Client: What is the target, and where is the site?

Consultant: It is an N-acetylmuramic acid 6-phosphate etherase from Actinomycetes, possibly just one domain of it. The site spans two helical stretches and a loop.

Client: The target sequence is: MPIIYIDGPPGLSQSAKKELVQEVTRAADEAYHVPDVRIWLRETPAADYAQDGVLGAQVRPIATLEAPELSSIETKRRLVARIDAALTAAYDGHADTGSNMVFLNGYPLTQVGFAGRMQSDVPEMVELARQLAG

The starting design, a 76-residue minibinder, is: SPEESEETIFFALERAARLAENPGYYEGFKFMVRMAYRRAGPRGRRRLRRLYDYVEELRRRGEEIDADEALREALA

The predicted pose of the binder on its target:
């Protein structure tokens, strides 16, 4: 159930998009060990991207992860590095990949609903989150 | 449908096989197989069953699981 937003410029081929989402999914699998990895691959043209108040700057890719909190700093380091590498491989020649950002927004199960259920009320999810906490 | 494509099935099997390599991820492995099975077509379900049975057999025998070997078994 990791939710992942990838923001970058348009122009990737369909094969490059496929490779990107698969590598990001593999990185998420290594860290979270759960199915249901969801990725929104979002395209922002340079005309709609601003850097320090200036429209039309070269887009700098971002990955934003909404997922249960990871307790291990080493797991977080590997996840960040692996997602950064995936963004760099996909967007090389399309974006300023030297300045990718990766956000790990850990959420408690008391602050996430799925299919109308608070996830702290789901025993299987509580057990998975306990395992991630160490 | 994307769930029935050979590429989609292969990726799901690869992901599950990688989890199976670490005994500590066995609950995650079972969960991933179950989720994939619900959305798979007949060919995908057969391959997911083969992967599951292979992993179960090796675990019962106390043997280590290699993801590439498990994936090959599932795809045979």
């Amino acid at each position: 159930m990791p939710i992942i937003y990838i923001d970058g410029p348009p122009g990737l081929s369909q094969s490059a998009k496929k490779e990107l989402v698969q590598e990001v999914t593999r990185a998420a699998d290594e860290a979270y060990h759960v199915p249901d990895v969801r990725i929104w691959l979002r395209e922002t043209p340079a005309a709609d991207y601003a850097q320090d108040g200036v429209l039309g700057a070269q887009v700098r890719p971002i990955a934003t992860l909404e997922a249960p909190e990871l307790s291990s700093i080493e797991t977080k380091r590997r996840l960040v590095a692996r997602i950064d590498a995936a963004l760099t491989a996909a967007y090389d020649g399309h974006a300023d990949t030297g300045s990718n950002m990766v956000f790990l927004n850990g959420y408690p199960l008391t602050q996430v609903g799925f299919a109308g259920r608070m996830q702290s009320d789901v025993p299987e999810m509580v057990e998975l989150a306990r395992q991630l906490a160490g | 449908s994307p769930e029935e494509s050979e590429e989609t099935i292969f990726f799901a099997l690869e992901r599950a096989a990688r989890l199976a390599e670490n005994p500590g991820y066995y609950e995650g492995f079972k969960f991933m197989v179950r989720m994939a099975y619900r959305r798979a077509g007949p060919r995908g379900r057969r391959r997911l069953r083969r992967l599951y049975d292979y992993v179960e057999e090796l675990r019962r025998r106390g043997e280590e699981i290699d993801a590439d070997e498990a994936l090959r078994e599932a795809l045979a």

Consultant: All structures and binding effects here are computed, and none is measured. The starting design has no reliable modelled position on the target, and it is our initial running best.

Client: What does F31M do, in the binder's second helix? The phenylalanine has no dependable contacts to go on.

Consultant: This variant is predicted to bind better and becomes the running best. The binder now has a defined pose, with M31 against target P35 and L128. A flexible, nonpolar chain probably fits between them more easily than a rigid ring.

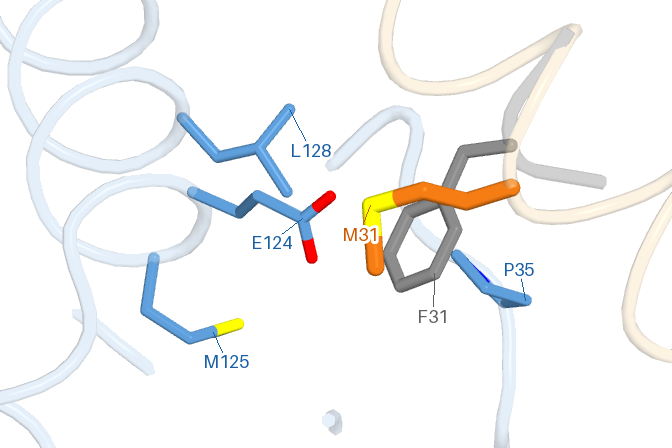
F31M near target P35, E124, M125 and L128, with the old side chain gray, the new one orange and target residues blue. Here and below, any dashes link polar atoms that lie close in one sampled model; a bond that most other predictions lack is treated as absent in the text.

Client: What about R15M? This first-helix arginine lies against target T25 and D29, forming a salt bridge with D29.

Consultant: The variant is predicted to bind far worse, so R15 stays. No trustworthy pose remains. Methionine keeps much of the length but none of the charge, suggesting that the pairing with D29 helps locate the binder.

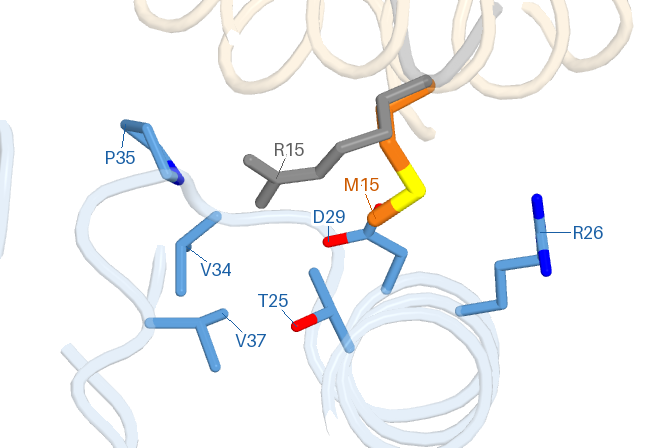
R15M laid onto the earlier design's pose, with target T25, R26, D29, V34, P35 and V37.

Client: And M32Y, in the second helix, where methionine rests on target P35?

Consultant: Predicted binding is worse, and we keep M32. Tyrosine still touches P35, so the contacts don't explain the loss.

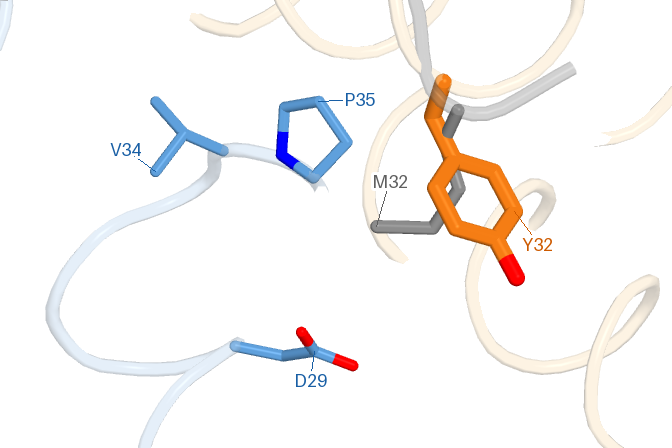
M32Y beside target D29, V34 and P35.

Client: How does M31Y fare? It replaces the methionine lying against target P35 and L128.

Consultant: It is predicted to bind worse and is dropped. The pose becomes uncertain, as it is with phenylalanine here. Both aromatic rings may be too broad or stiff for this spot.

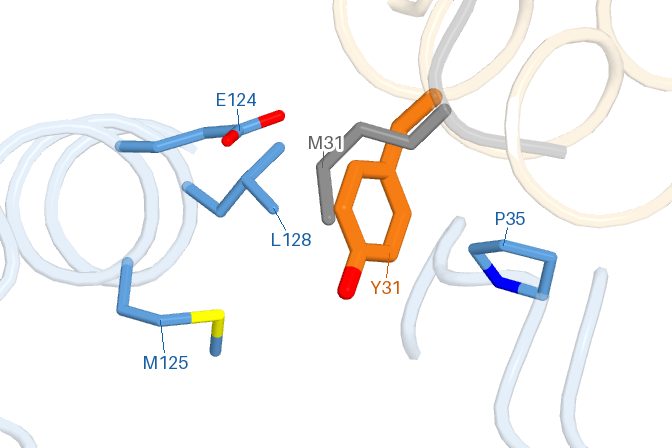
M31Y with target P35, E124, M125 and L128.

Client: D66S changes a binder loop residue with no lasting target contact. What follows?

Consultant: Predicted binding is about the same, and the running best stands. Serine makes no regular contact either, so this position probably contributes little to the interface.

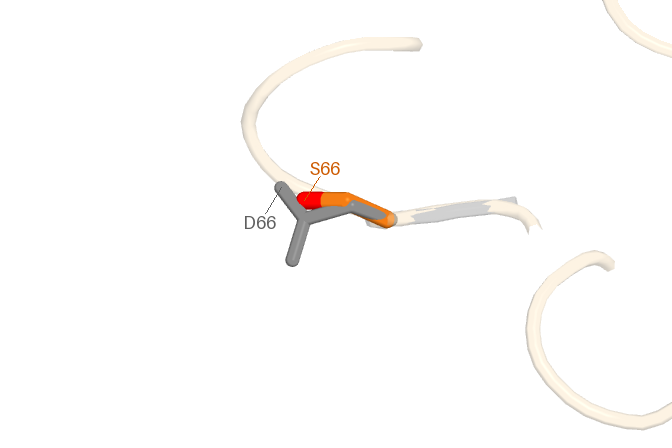
D66S, with no target residue close enough to draw.

Client: Suppose we pair Y25W with M35F. The binder's loop residue Y25 leans on target H33 and hydrogen-bonds to it, while its second-helix M35 touches target P35 and D36.

Consultant: The pair is predicted to bind far better, and both mutations enter the running best. W25 keeps both interactions with H33 and also reaches target E30. F35 has the same partners as methionine, and binder E27 now touches target Q131. Tryptophan offers a wider ring system with a hydrogen-bond donor, and phenylalanine may sit well against proline, but neither can be credited alone.

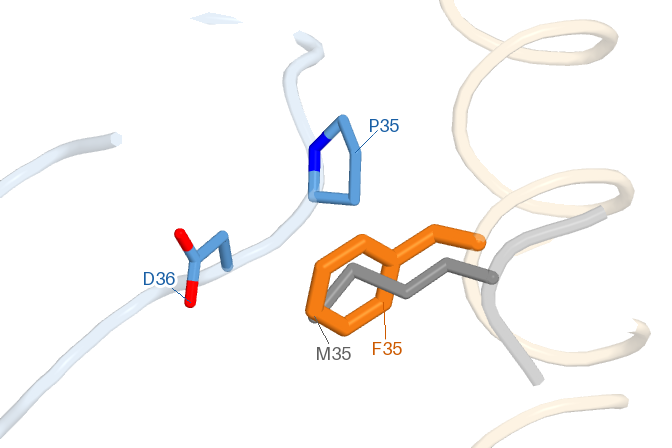
M35F, one of the two mutations, against target P35 and D36.

Client: What happens with F11Y? This first-helix phenylalanine lies across target Q22, T25 and R26.

Consultant: The variant is predicted to bind worse, so F11 remains. Tyrosine keeps only T25. Binder E14 also loses its salt bridge to target R26, and binder R18 comes near that same positive residue. The added hydroxyl may shift how the helix sits.

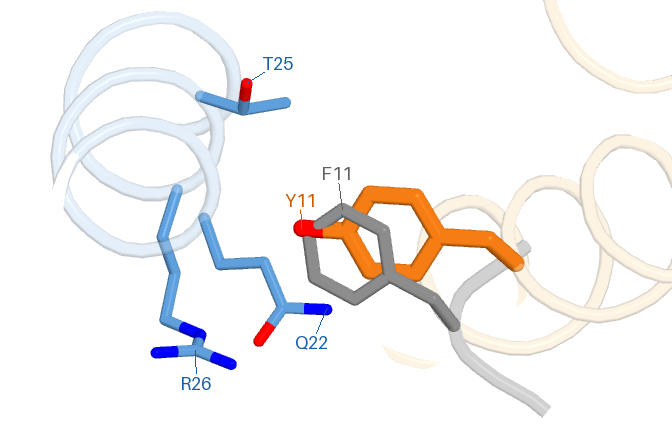
F11Y beside target Q22, T25 and R26.

Client: And G28F, in the second helix? The glycine only grazes target H33.

Consultant: The prediction is for worse binding, and glycine is retained. Phenylalanine reaches target H33, V34, L128, Q131 and L132, but binder W25 loses its hydrogen bond to H33 and binder E27 its packing on Q131. The ring seems to gain its contacts by displacing its neighbours.

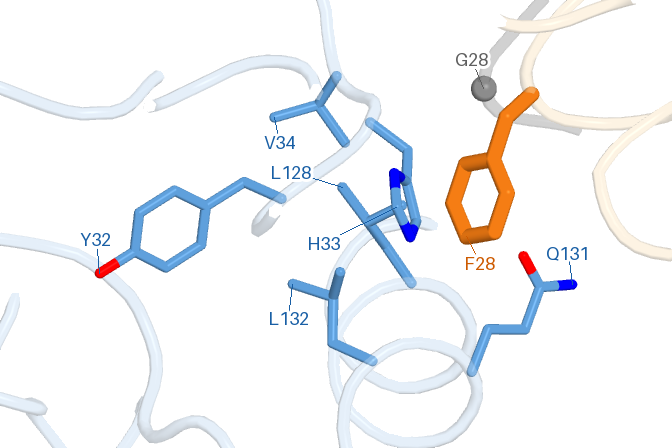
G28F among target Y32, H33, V34, L128, Q131 and L132.

Client: Consider E14M with R15K. Binder E14 forms a salt bridge with target R26, and binder R15 forms one with target D29 while touching T25.

Consultant: Together they are predicted to bind far worse, and neither is kept. The binder has no dependable pose. Methionine cannot pair with R26, and lysine, though positive, lacks arginine's broad hydrogen-bonding tip. Either change, or both, could be responsible.

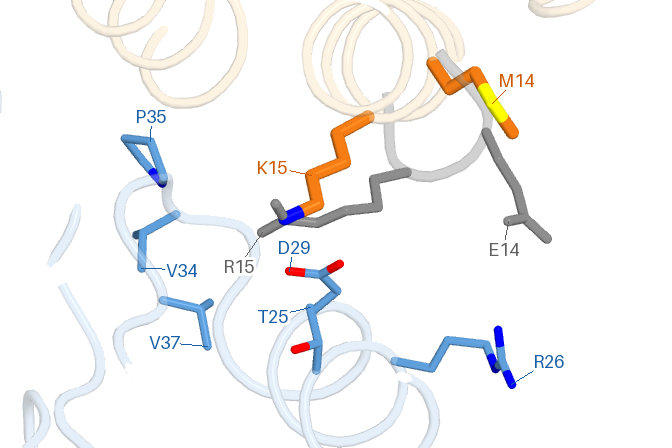
R15K and E14M with target T25, R26, D29, V34, P35 and V37.

Client: What of E7Q with W25F? First-helix E7 has a salt bridge to target K18, and binder W25 covers target E30 and H33, hydrogen-bonding to the latter.

Consultant: This variant is predicted to bind worse, leaving the running best unchanged. Q7 scarcely reaches K18, and F25 keeps only the packing on H33. Losing the charge pair, the donor or the ring area could each cost something.

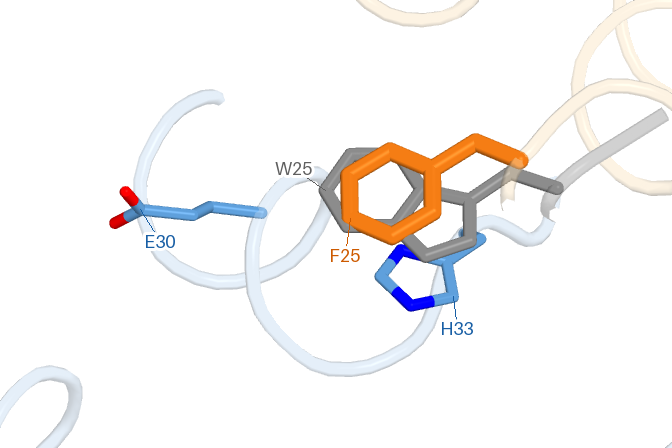
W25F, one of the two mutations, near target E30 and H33.

Client: Take F10L with R18F, both in the first helix. Neither original residue holds a consistent target contact.

Consultant: The combination is predicted to bind better and becomes the running best. L10 still has no stable partner, whereas F18 lies on target D29 and E30. Binder E27 slips from its packing on target Q131. The new ring, perhaps covering the carbon portions of those acidic side chains, is the likelier contributor, though the mutations are not separated.

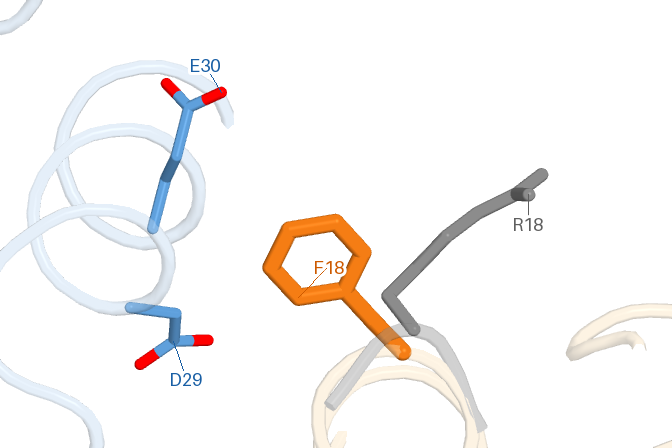
R18F, one of the two mutations, beside target D29 and E30.

Client: How about F11Y together with E27D? Binder F11 rests on target Q22, T25 and R26, and second-helix E27 just brushes target Q131.

Consultant: Worse binding is predicted, so both are discarded. Y11 touches Q22 and T25 and hydrogen-bonds to the Q22 backbone, but again misses R26. D27 hydrogen-bonds to Q131 while sitting near target E127, another negative charge. The new bonds apparently fail to offset the lost packing or the repulsion.

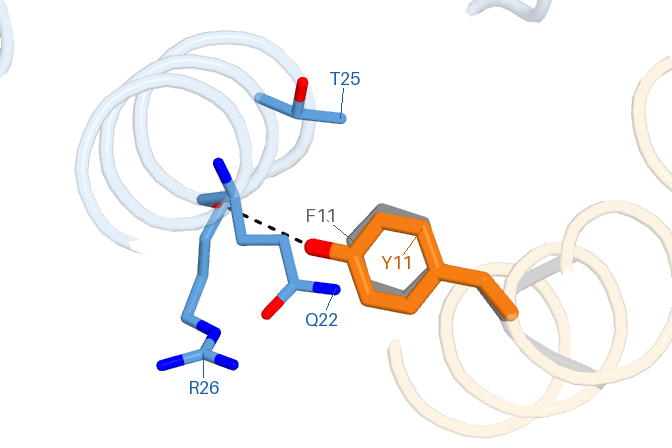
F11Y, one of the two mutations, with target Q22, T25 and R26.

Client: D53E is in the binder's third helix, where the aspartate has no persistent target contact. What is the result?

Consultant: Predicted binding is essentially unchanged, and D53 stays. Glutamate keeps the charge and likewise finds no partner, which is probably why it matters so little.

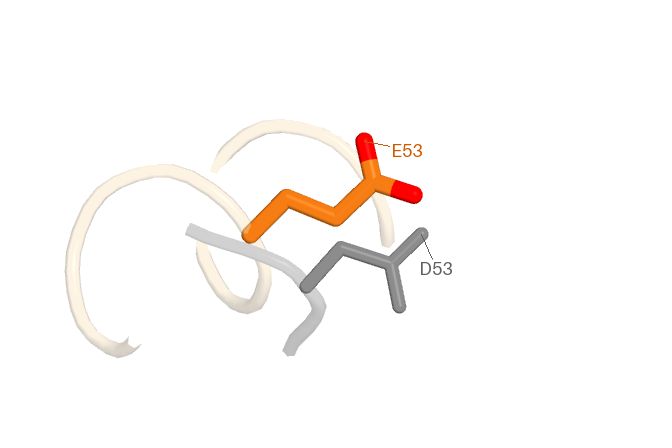
D53E, with no target residue near enough to show.

Client: What about F18L with R34W? Binder F18 sits on target D29 and E30, and second-helix R34 has a salt bridge to target E124.

Consultant: This pair is predicted to bind far worse and is set aside. Neither new residue keeps a steady hold on the target. Leucine may lack the ring's reach, and tryptophan cannot supply the charge, but their shares of the loss are unknown.

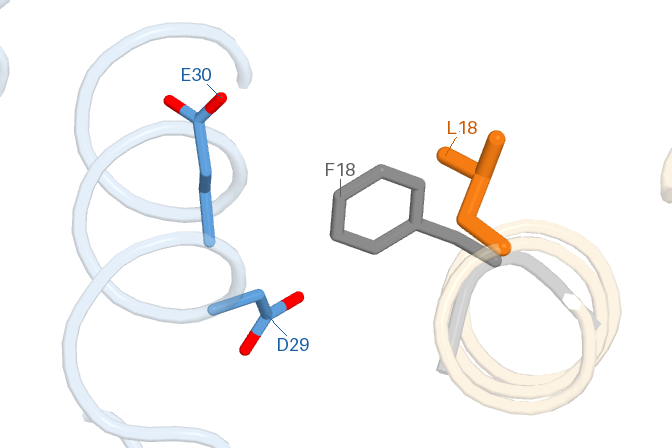
F18L, one of the two mutations, near target D29 and E30.

Client: And E27L, at the binder glutamate that only skims target Q131?

Consultant: It is predicted to bind better, and L27 joins the running best. Leucine nestles against target E124, E127, L128 and Q131. It plausibly helps by providing a nonpolar partner for L128 and removing a negative charge near two glutamates. That also fits the like-charge encounter seen with aspartate here.

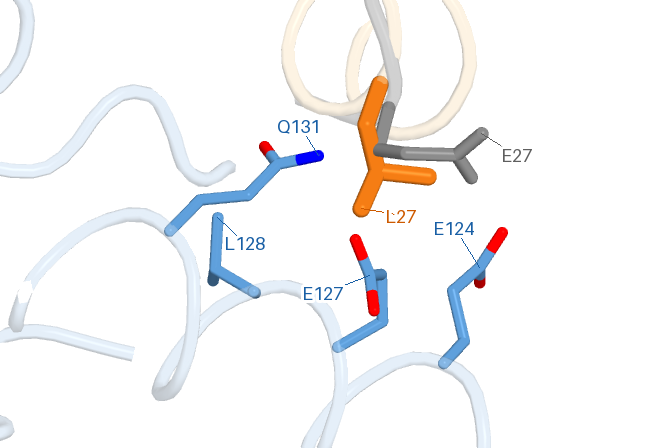
E27L among target E124, E127, L128 and Q131.

Client: Consider R15H with W25S. Binder R15 touches target T25 and pairs with D29, while binder W25 lies on target E30 and H33 with a hydrogen bond to H33.

Consultant: The variant is predicted to bind far worse, so both original residues stay. Its position on the target is no longer well defined. Histidine is shorter than arginine and mostly uncharged, and serine has none of tryptophan's surface, so two anchors may be weakened at once.

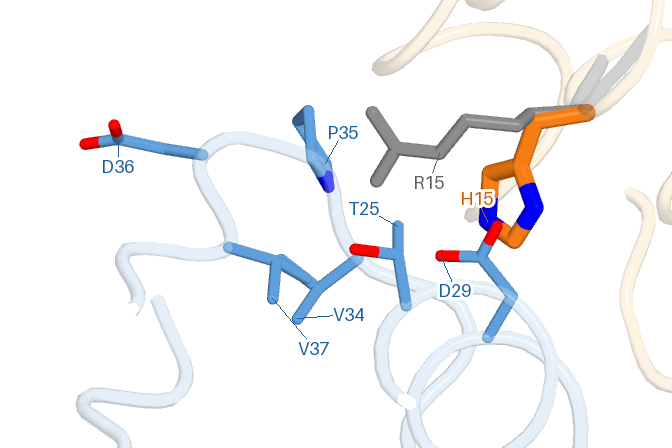
R15H, one of the two mutations, laid onto the earlier design's pose with target T25, D29, V34, P35, D36 and V37.

Client: What if W25Y and F35M restore the starting residues? Binder W25 has its contacts with target E30 and H33, and binder F35 rests on target P35 and D36.

Consultant: That is predicted to bind worse, and the running best holds. Y25 touches only H33, without the hydrogen bond, and binder L19 loses contact with target D29. M35 keeps both partners. The visible losses point toward position 25, though the pair again changes together.

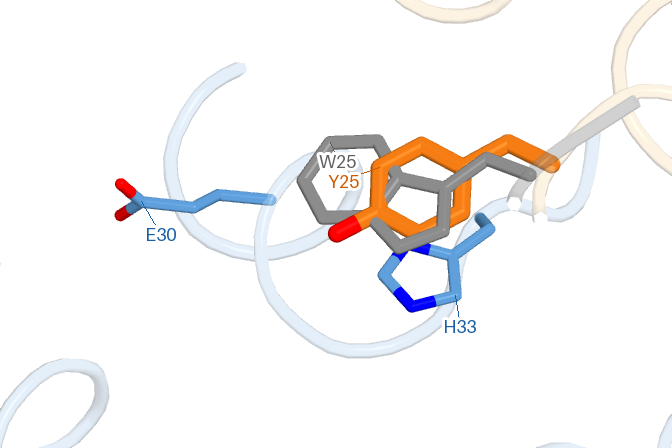
W25Y, one of the two mutations, beside target E30 and H33.

Client: And F35L alone, at that ring on target P35 and D36?

Consultant: Predicted binding is worse, so F35 is kept. Leucine touches P35 but not D36, and binder W25 loses its packing on target E30. Phenylalanine and methionine both span the two residues, suggesting that reach matters here.

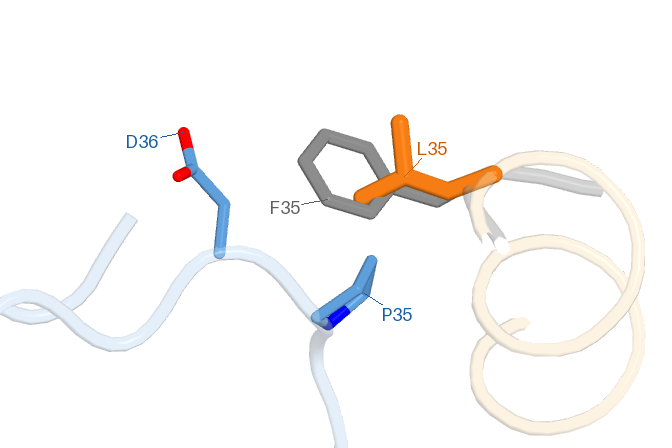
F35L near target P35 and D36.

Client: Which design comes out best overall?

Consultant: The one carrying F10L, R18F, Y25W, E27L, F31M and M35F. It is predicted to bind far better than the start, with a confidently modelled interface.

Its sequence is: SPEESEETILFALERAAFLAENPGWYLGFKMMVRFAYRRAGPRGRRRLRRLYDYVEELRRRGEEIDADEALREALA

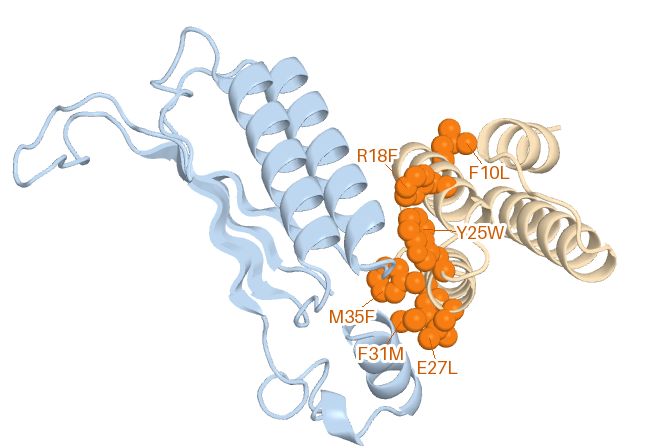
The whole final complex, with the target pale blue, the binder pale orange and side chains that differ from the start as orange spheres.

Client: So what does this target want from a binder?

Consultant: The predictions favor complementary charges around a well-fitted nonpolar surface. On the binder's first helix, R15 pairs with target D29, and every variant replacing it loses its pose. Binder E7 and E14 pair with target K18 and R26, and second-helix R34 with target E124, although those three are only changed alongside other mutations.

For packing, they favor phenylalanine at binder position 11, across target Q22, T25 and R26, and at 18, over target D29 and E30, with binder L19 touching target D29 and H33. Position 25 suits tryptophan, which both covers target H33 and hydrogen-bonds to it. On the second helix, they favor leucine at 27, facing target L128 and its neighbours, and methionines at 31 and 32 with phenylalanine at 35, all around target P35.

They argue against aromatic rings at binder positions 28 and 31, tyrosine at 11 or 32, leucine at 35 and a negative charge at 27. Extra contacts are no guarantee of better predicted binding, especially when they disturb existing ones.